# Substitutions in a minibinder against ubiquitin-conjugating enzyme E2 W

The target, ubiquitin-conjugating enzyme E2 W: MTEGRGYGLGKSEVTRNHLIDSENNILDELKRLQKELLALQNDPPPGMTLNEKSVQNSITQWIVDMEGAPGTLYEGEKFQLLFKFSSRYPFDSPQVMFTGENIPVHPHVYSNGHICLSILTEDWSPALSVQSVCLSIISMLSSCKEKRRPPDNSFYVRTCNKNPKKTKWWYHDDTC

The starting binder, 63 residues long: MSAKRGGRPFTPEELDEETRELKRDIRRQRKKLKSGKMTGKAMVRILRWGERILRDSARLARQ

Predicted starting complex, target first:
Amino acid sequence: MTEGRGYGLGKSEVTRNHLIDSENNILDELKRLQKELLALQNDPPPGMTLNEKSVQNSITQWIVDMEGAPGTLYEGEKFQLLFKFSSRYPFDSPQVMFTGENIPVHPHVYSNGHICLSILTEDWSPALSVQSVCLSIISMLSSCKEKRRPPDNSFYVRTCNKNPKKTKWWYHDDTC
Amino acid sequence: MSAKRGGRPFTPEELDEETRELKRDIRRQRKKLKSGKMTGKAMVRILRWGERILRDSARLARQ
């Protein structure tokens, strides 16, 4: 019994379970993405709306529309977030940036839409979610007291475009 | 595989074939996932297919 000699698990069934388990990484990734999609659809953060057609076209590239919260510097402004998920999500963080025509002016938001937020990099954990990231972003905007770009905006935008692999070394030190 | 035929549990022979077919489809979809081309419809199909295989395998194990 303890050695897995269960009478209901013949060699053929053990082989089927093993085959499913060998592909388990992709199934678990898809289950996580589906769970996150449903959570965002059923309980979206205030002012945020998932673009469902974007998800139907690609399950790894989501568009989320958002509005700045009332009483903040961003009240009435509309922005778009682009989420990209790697094949190792949720162990890798999602890539998240503002996109579209209106990129908010904020000390942690670069003019190319990149966002300086620690949970997207060194503080990411698989326990976090898209919903957590969305809430953190609206909170970041809502706490802003002065609209301006990060001090290193021009350097970051030029450097990121030329050498994307080196951008990870610089942005967590001073401007975040 | 239509929803009508999916009403009854798979036989052991059907489970073996369905497992091989699902594994093949997962390999194709893995390429689409990496290139950002996997659709929501394909995701739902694969997840339902895998759950059915596992469910029917467990039922046979209880017999």
């Amino acid at each position: 019994m303890t050695e897995g000699r269960g009478y209901g698990l013949g060699k053929s069934e053990v082989t089927r379970n093993h085959l499913i388990d060998s592909e388990n990484n992709i199934l678990d990734e898809l289950k996580r993405l589906q769970k996150e999609l449903l959570a965002l659809q059923n309980d979206p953060p205030p002012g945020m709306t998932l673009n469902e057609k974007s998800v139907q076209n690609s399950i790894t590239q989501w568009i989320v529309d958002m509005e700045g919260a009332p009483g903040t510097l961003y009240e009435g402004e509309k922005f778009q977030l682009l989420f990209k998920f790697s094949s190792r999500y949720p162990f890798d963080s999602p890539q998240v940036m503002f996109t579209g025509e209106n990129i908010p002016v904020h000390p942690h938001v670069y003019s190319n839409g990149h966002i300086c937020l620690s949970i997207l990099t060194e503080d990411w954990s698989p326990a976090l979610s898209v919903q957590s990231v969305c809430l953190s972003i609206i909170s970041m905007l809502s706490s802003c007291k002065e609209k301006r770009r990060p001090p290193d905006n021009s350097f970051y935008v030029r450097t990121c475009n030329k050498n994307p692999k080196k951008t990870k070394w610089w942005y967590h030190d001073d401007t975040c | 595989m239509s929803a009508k035929r999916g009403g009854r549990p798979f036989t052991p022979e059907e489970l073996d074939e369905e497992t091989r077919e699902l594994k093949r489809d997962i390999r194709r979809q893995r390429k689409k996932l990496k290139s950002g081309k996997m659709t929501g419809k394909a995701m739902v199909r694969i997840l339902r297919w895998g759950e059915r295989i596992l469910r029917d395998s467990a039922r046979l194990a209880r017999q």

The site centres on a target helix bearing E23, I26, L27, L30, K31 and Q34, flanked by a loop around R16 to L19 and a segment around Q56 to T60. The binder meets it with helix 2, helix 3 and the loop between them.

All structures and binding effects described here are computed predictions, not measurements. Each design makes one substitution in the parent, meaning the best design so far, and only improvements are carried forward.

## Design 1: T to D at position 19

Changing T to D at position 19 is expected to hurt binding. The threonine, in helix 2, rests against target R16 and L19, whereas the aspartate variant cannot be placed reliably. Although aspartate could in principle pair with arginine, its charge may be poorly accommodated beside the leucine.

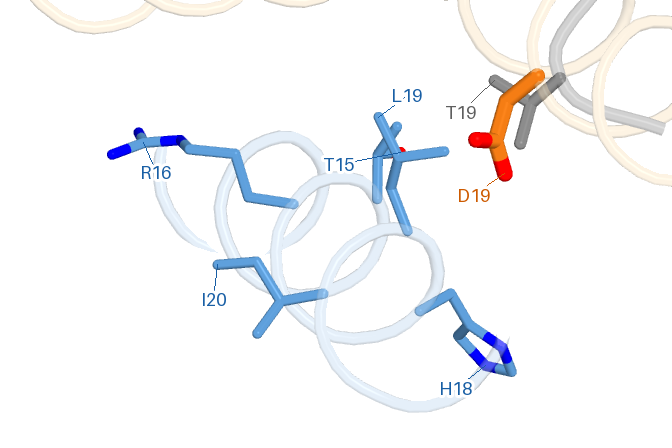
T to D at position 19, with the old side chain gray, the new one orange and target residues, including R16 and L19, blue. Here and below, any dashes link polar atoms that lie close in one sampled model; the text goes by what most predictions agree on, which may be fewer bonds.

## Design 2: M to I at position 43

Predicted affinity decreases sharply with M to I at position 43. In the parent, this helix 3 methionine lies among target L30, Q34 and I59; with isoleucine, no dependable pose emerges. Both are hydrophobic, so shape probably matters: isoleucine is shorter and branches near the backbone, while methionine can bend to fit.

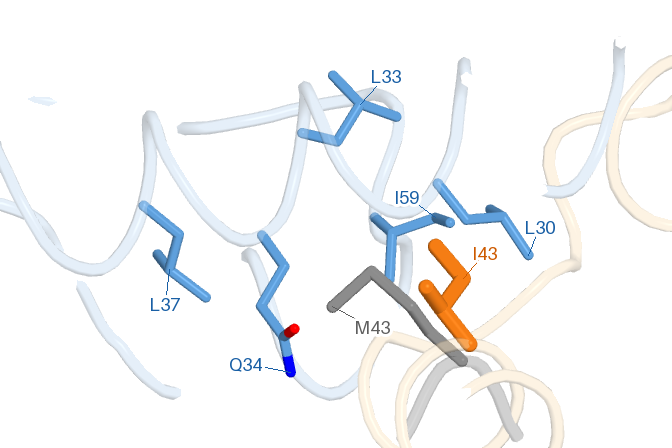
M to I at position 43, overlaid on the parent's pose, with target L30, Q34 and I59.

## Design 3: G to L at position 40

With G to L at position 40, computed binding goes up greatly. The glycine in helix 3 offers only a backbone hydrogen bond to the backbone of target Q56. Leucine keeps that bond and adds packing against target V55, Q56 and I59, probably burying surface that glycine leaves uncovered. This design becomes the parent.

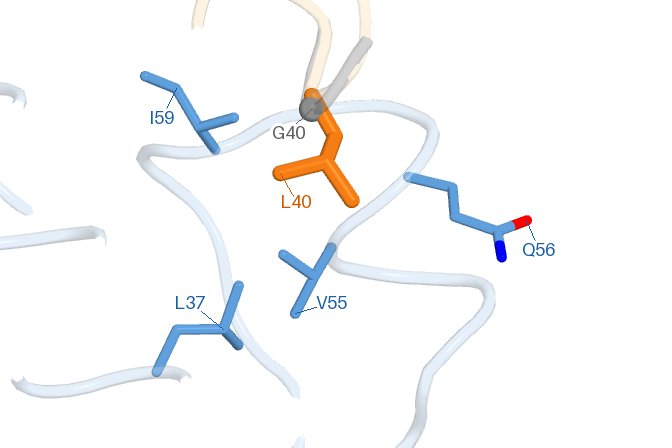
G to L at position 40, with target V55, Q56 and I59.

## Design 4: T to I at position 39

Substituting T to I at position 39 leaves predicted affinity about the same. Either residue in this binder loop only grazes target Q56, N57 and I59. Extra hydrophobic surface seems to earn little without close packing, and the parent keeps threonine.

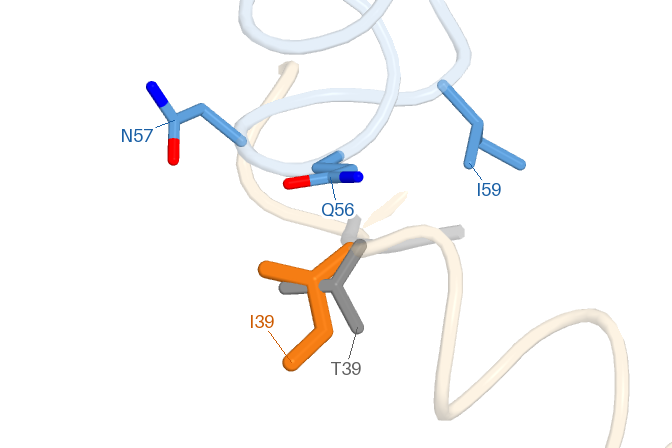
T to I at position 39, with target Q56, N57 and I59.

## Design 5: L to N at position 54

Predicted affinity increases with L to N at position 54. This helix 3 leucine touches target I20 in the starting design but has no consistent partner in the parent, and asparagine finds none either. The binder shifts on the target, and the local contacts do not explain the gain. N54 is carried forward alongside L40.

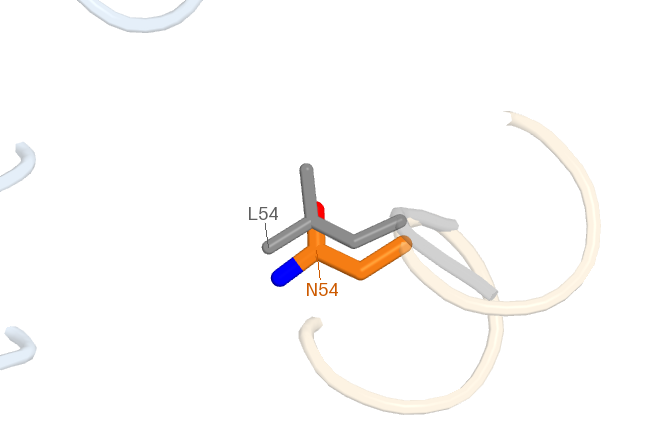
L to N at position 54, with the old binder overlaid on the new pose and no target residue near enough to draw.

## Design 6: G to L at position 36

Changing G to L at position 36 is expected to hurt binding badly. The loop glycine makes a backbone hydrogen bond to target S58, and with leucine the binder's placement becomes uncertain. Glycine allows backbone angles that other residues resist, so it may be needed to shape this turn; leucine may also lack room.

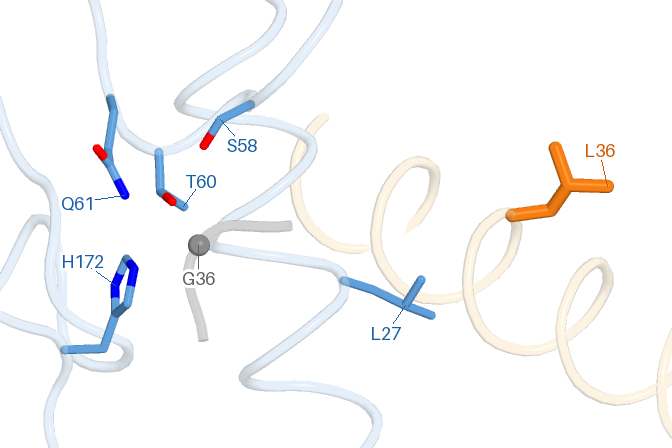
G to L at position 36, overlaid on the parent's pose, with target S58, T60 and Q61.

## Design 7: I to V at position 53

The substitution I to V at position 53 is expected to help binding. Isoleucine here in helix 3 has no lasting target contact, and valine merely brushes target L19. The larger changes lie elsewhere: binder L15 gains packing against target N17, binder L47 reaches target L27, and binder N54 forms a hydrogen bond with target N24. Meanwhile, binder K23 leaves target L19 and binder I26 leaves target L27. The smaller side chain may act indirectly, letting the helices settle differently. V53 joins L40 and N54 in the parent.

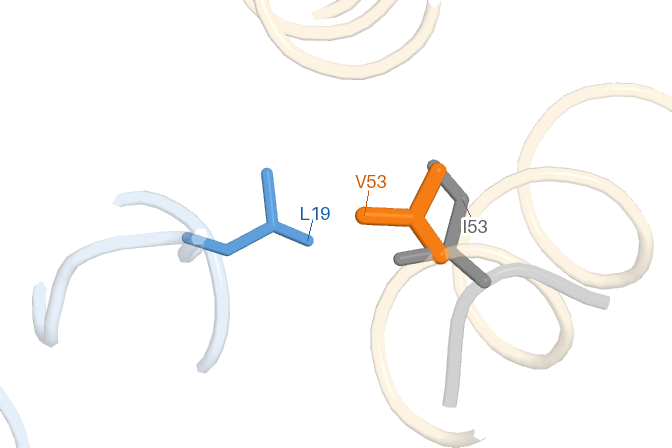
I to V at position 53, with target L19.

## Design 8: I to L at position 46

Computed binding hardly moves with I to L at position 46. The helix 3 isoleucine skims target L27 and L30, while leucine sits more firmly against L27. However, binder L15 and S57 lose their contacts with target N17, which may offset the closer fit. Isoleucine stays.

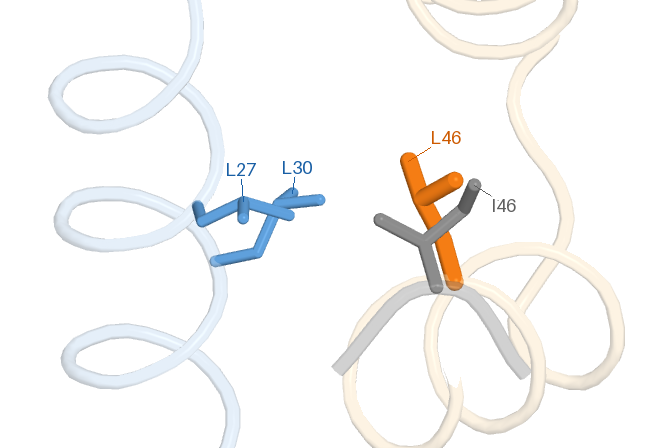
I to L at position 46, with target L27 and L30.

## Design 9: R to K at position 30

Exchanging R to K at position 30 makes little difference to predicted affinity. Both side chains extend from helix 2 to lie against target I26. The contact probably uses the hydrocarbon stem that both possess, rather than arginine's particular tip. The parent retains arginine.

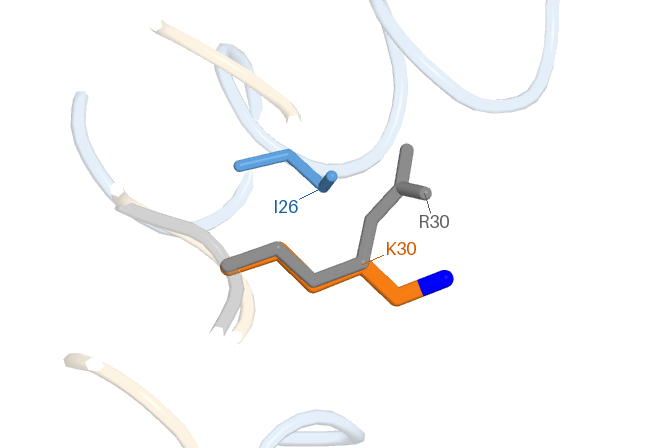
R to K at position 30 beside target I26, with the old binder overlaid on the new pose.

## Design 10: N to M at position 54

With N to M at position 54, computed binding goes down. The hydrogen bond to target N24 gives way to glancing contacts with target L19, N24, L27 and K31. Helix 2 also trades some packing partners, and binder K23 loses its salt bridge to target E23. Loose hydrophobic contact appears a poor replacement for these polar interactions.

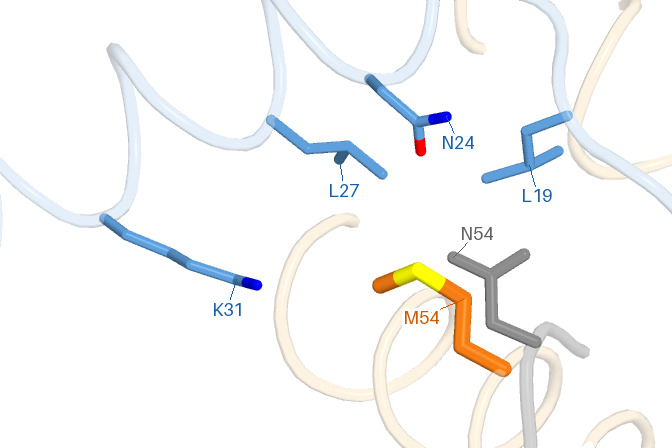
N to M at position 54, with target L19, N24, L27 and K31.

## Design 11: L to H at position 40

Predicted affinity holds roughly steady with L to H at position 40. Like leucine, histidine covers target V55, Q56 and I59 and preserves the backbone bond to Q56. This suggests that the position rewards a side chain that fills the space, even a fairly polar one. Leucine remains in the parent.

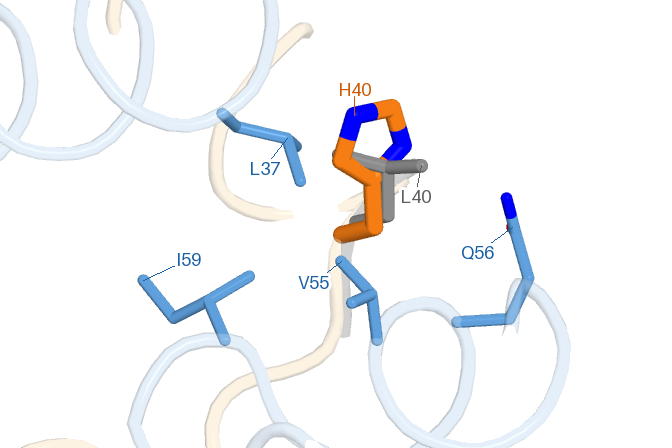
L to H at position 40, with target V55, Q56 and I59.

## Design 12: N to E at position 54

Changing N to E at position 54 decreases predicted affinity. Glutamate exchanges the hydrogen bond to target N24 for a salt bridge with target K31. Helix 2 gains contacts, including a salt bridge from binder R27 to target E23, but binder T19 loses target H18 and binder L47 loses target L27. Together with the methionine result, this suggests that asparagine's short polar group suits this pose better than a longer side chain, even one that pairs charges.

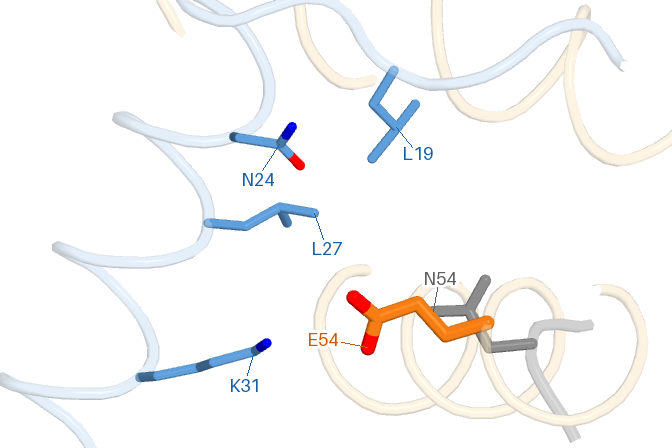
N to E at position 54, with target N24, L27 and K31.

## Design 13: I to H at position 26

Computed binding goes down steeply with I to H at position 26. The parent's isoleucine in helix 2 nestles against target L19 and E23, while the histidine variant has no trustworthy pose. A flat, polar ring probably cannot reproduce that aliphatic packing.

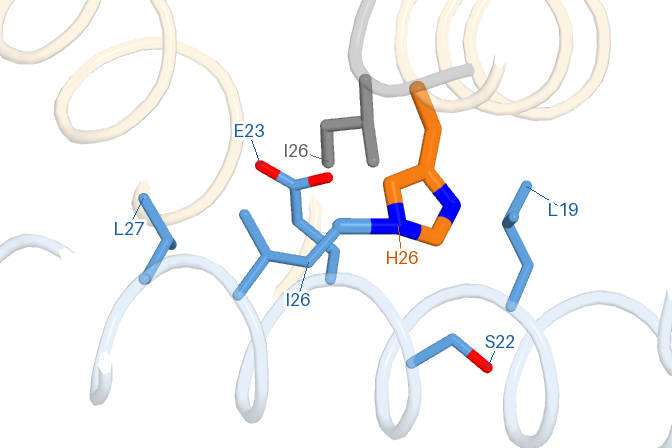
I to H at binder position 26, with target L19, E23, I26 and L27.

## Design 14: I to M at position 46

Substituting I to M at position 46 is expected to be about neutral. Methionine turns light contact with target L27 and L30 into closer packing on L27, as leucine does. The position seems tolerant of different hydrophobic shapes, and isoleucine is again retained.

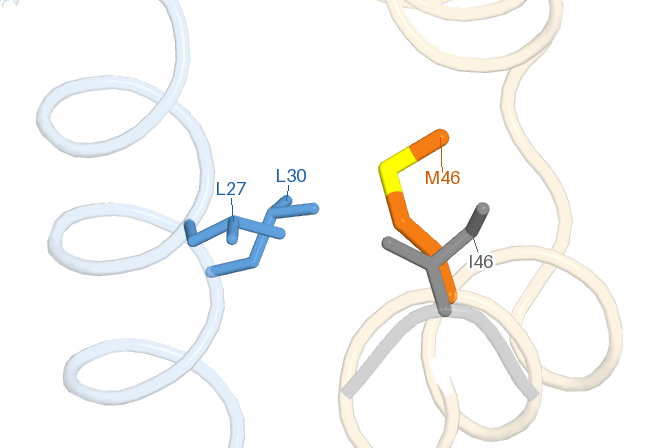
I to M at position 46, with target L27 and L30.

## Design 15: R to P at position 30

With R to P at position 30, predicted affinity decreases greatly. Proline still meets target I26, and binder I26 and L33 even gain packing against target L27 and L30 respectively, so the contacts do not account for the loss. The likely cause is strain in helix 2, since proline lacks the amide hydrogen that helical hydrogen bonding requires.

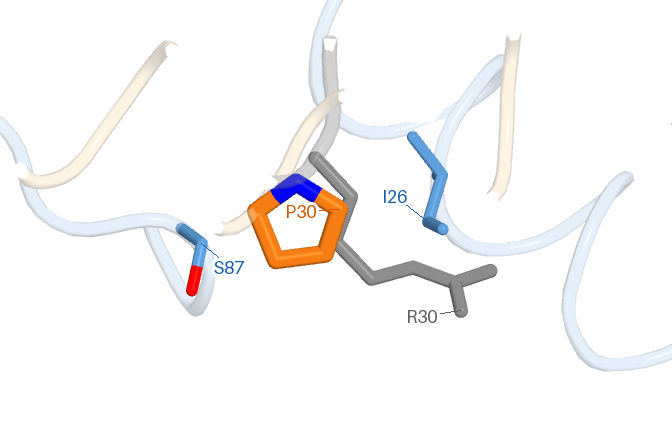
R to P at position 30, with target I26 and S87 and the old binder overlaid on the new pose.

## Design 16: L to E at position 47

The substitution L to E at position 47 is expected to hurt binding severely. From helix 3, leucine fits against target L27, L30, K31 and Q34; glutamate only skims L27 and Q34. The pose moves, and helix 2 loses packing along target N17 to L19. Placing a charge on this largely nonpolar patch is probably costly, despite the nearby lysine.

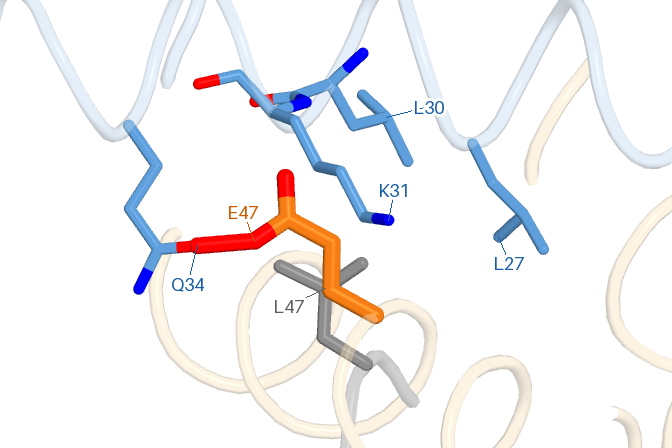
L to E at position 47, with target L27, L30, K31 and Q34.

## Design 17: K to R at position 37

Computed binding is essentially unchanged by K to R at position 37. Both residues carry a positive charge and make only faint contact with target N57 and S58, so this loop side chain appears peripheral. The parent keeps lysine.

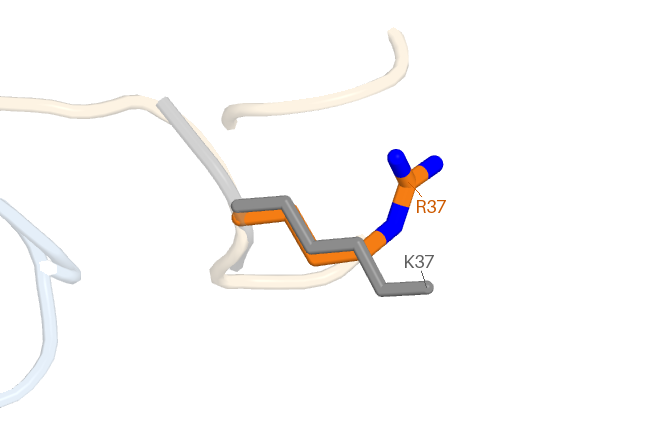
K to R at position 37, with no target residue near enough to draw.

## Design 18: L to D at position 47

Predicted affinity decreases steeply with L to D at position 47. Aspartate gives up leucine's packing on target L30 and K31 and scarcely reaches L27 and Q34. A new contact between binder L33 and target I26 does not compensate. As with glutamate, an acidic group seems ill suited to this patch.

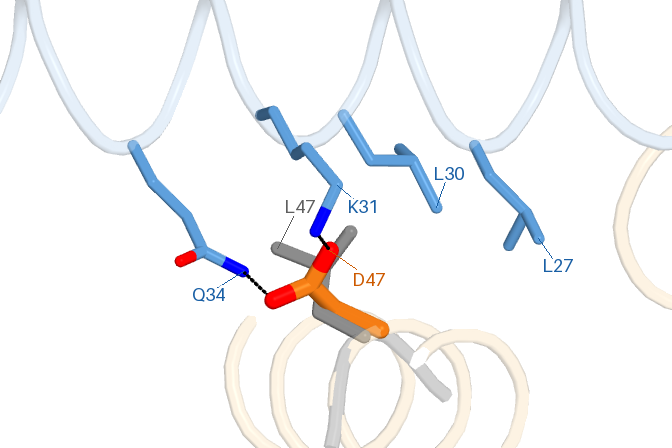
L to D at position 47, with target L27, L30, K31 and Q34.

## Design 19: L to F at position 47

With L to F at position 47, computed binding goes down sharply. Phenylalanine retains leucine's partners, target L27, L30, K31 and Q34. Farther away, binder I26 gains contact with target I26, but binder L15 and T19 lose their packing in the target's N17 and H18 region. The larger ring may disturb how the binder sits, which suggests that hydrophobicity alone is insufficient here.

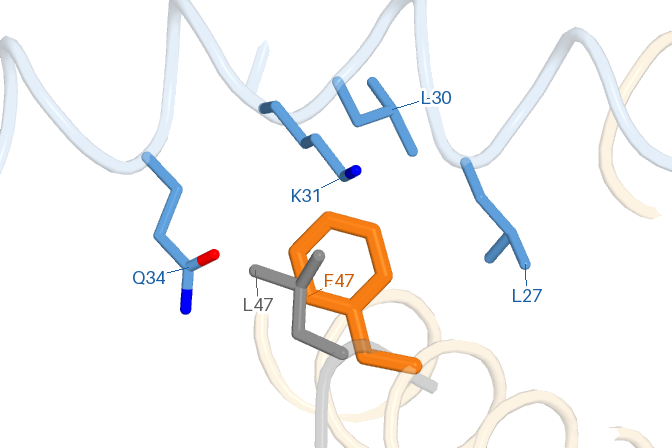
L to F at position 47, with target L27, L30, K31 and Q34.

## The final design and what the target wants

The best of the series is design 7, which combines G to L at position 40, I to V at position 53 and L to N at position 54. Its predicted affinity is far above that of the start, and its interface is modelled with confidence.

The final sequence: MSAKRGGRPFTPEELDEETRELKRDIRRQRKKLKSGKMTLKAMVRILRWGERVNRDSARLARQ

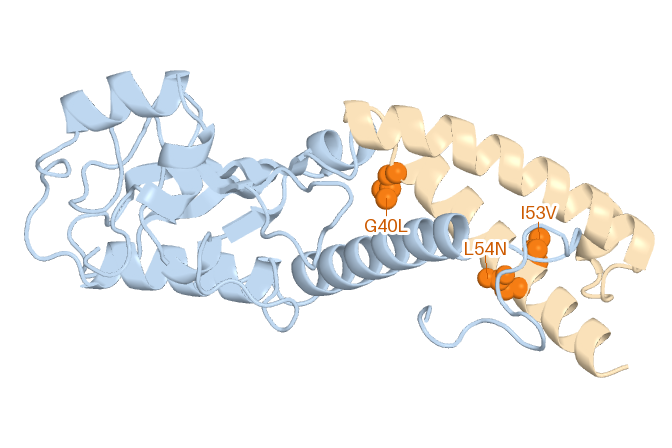
The whole final complex, with the target pale blue, the binder pale orange and side chains that differ from the start as orange spheres.

The predictions favor closely fitted aliphatic side chains at the centre of the interface: binder M43 against target L30, Q34 and I59, binder L47 against target L27 through Q34, and binder I26 against target L19 and E23. Beside target V55, Q56 and I59, they favor a substantial side chain at binder position 40, where leucine and histidine serve about equally. The binder's loop adds backbone hydrogen bonds, from G36 to target S58 and from M38 to target I59.

Toward the other end, the predictions favor smaller residues: threonine at binder position 19 beside target N17 and H18, asparagine at 54 bonded to target N24, and valine at 53, whose benefit appears indirect. Binder positions 30, 37, 39 and 46 accept modest substitutions without predicted gain.

The changes they disfavor are acidic residues at binder positions 19, 47 and 54, methionine at 54, histidine at 26, isoleucine at 43 and phenylalanine at 47. They also argue against replacing the loop glycine at 36 with a bulky residue or placing proline within helix 2.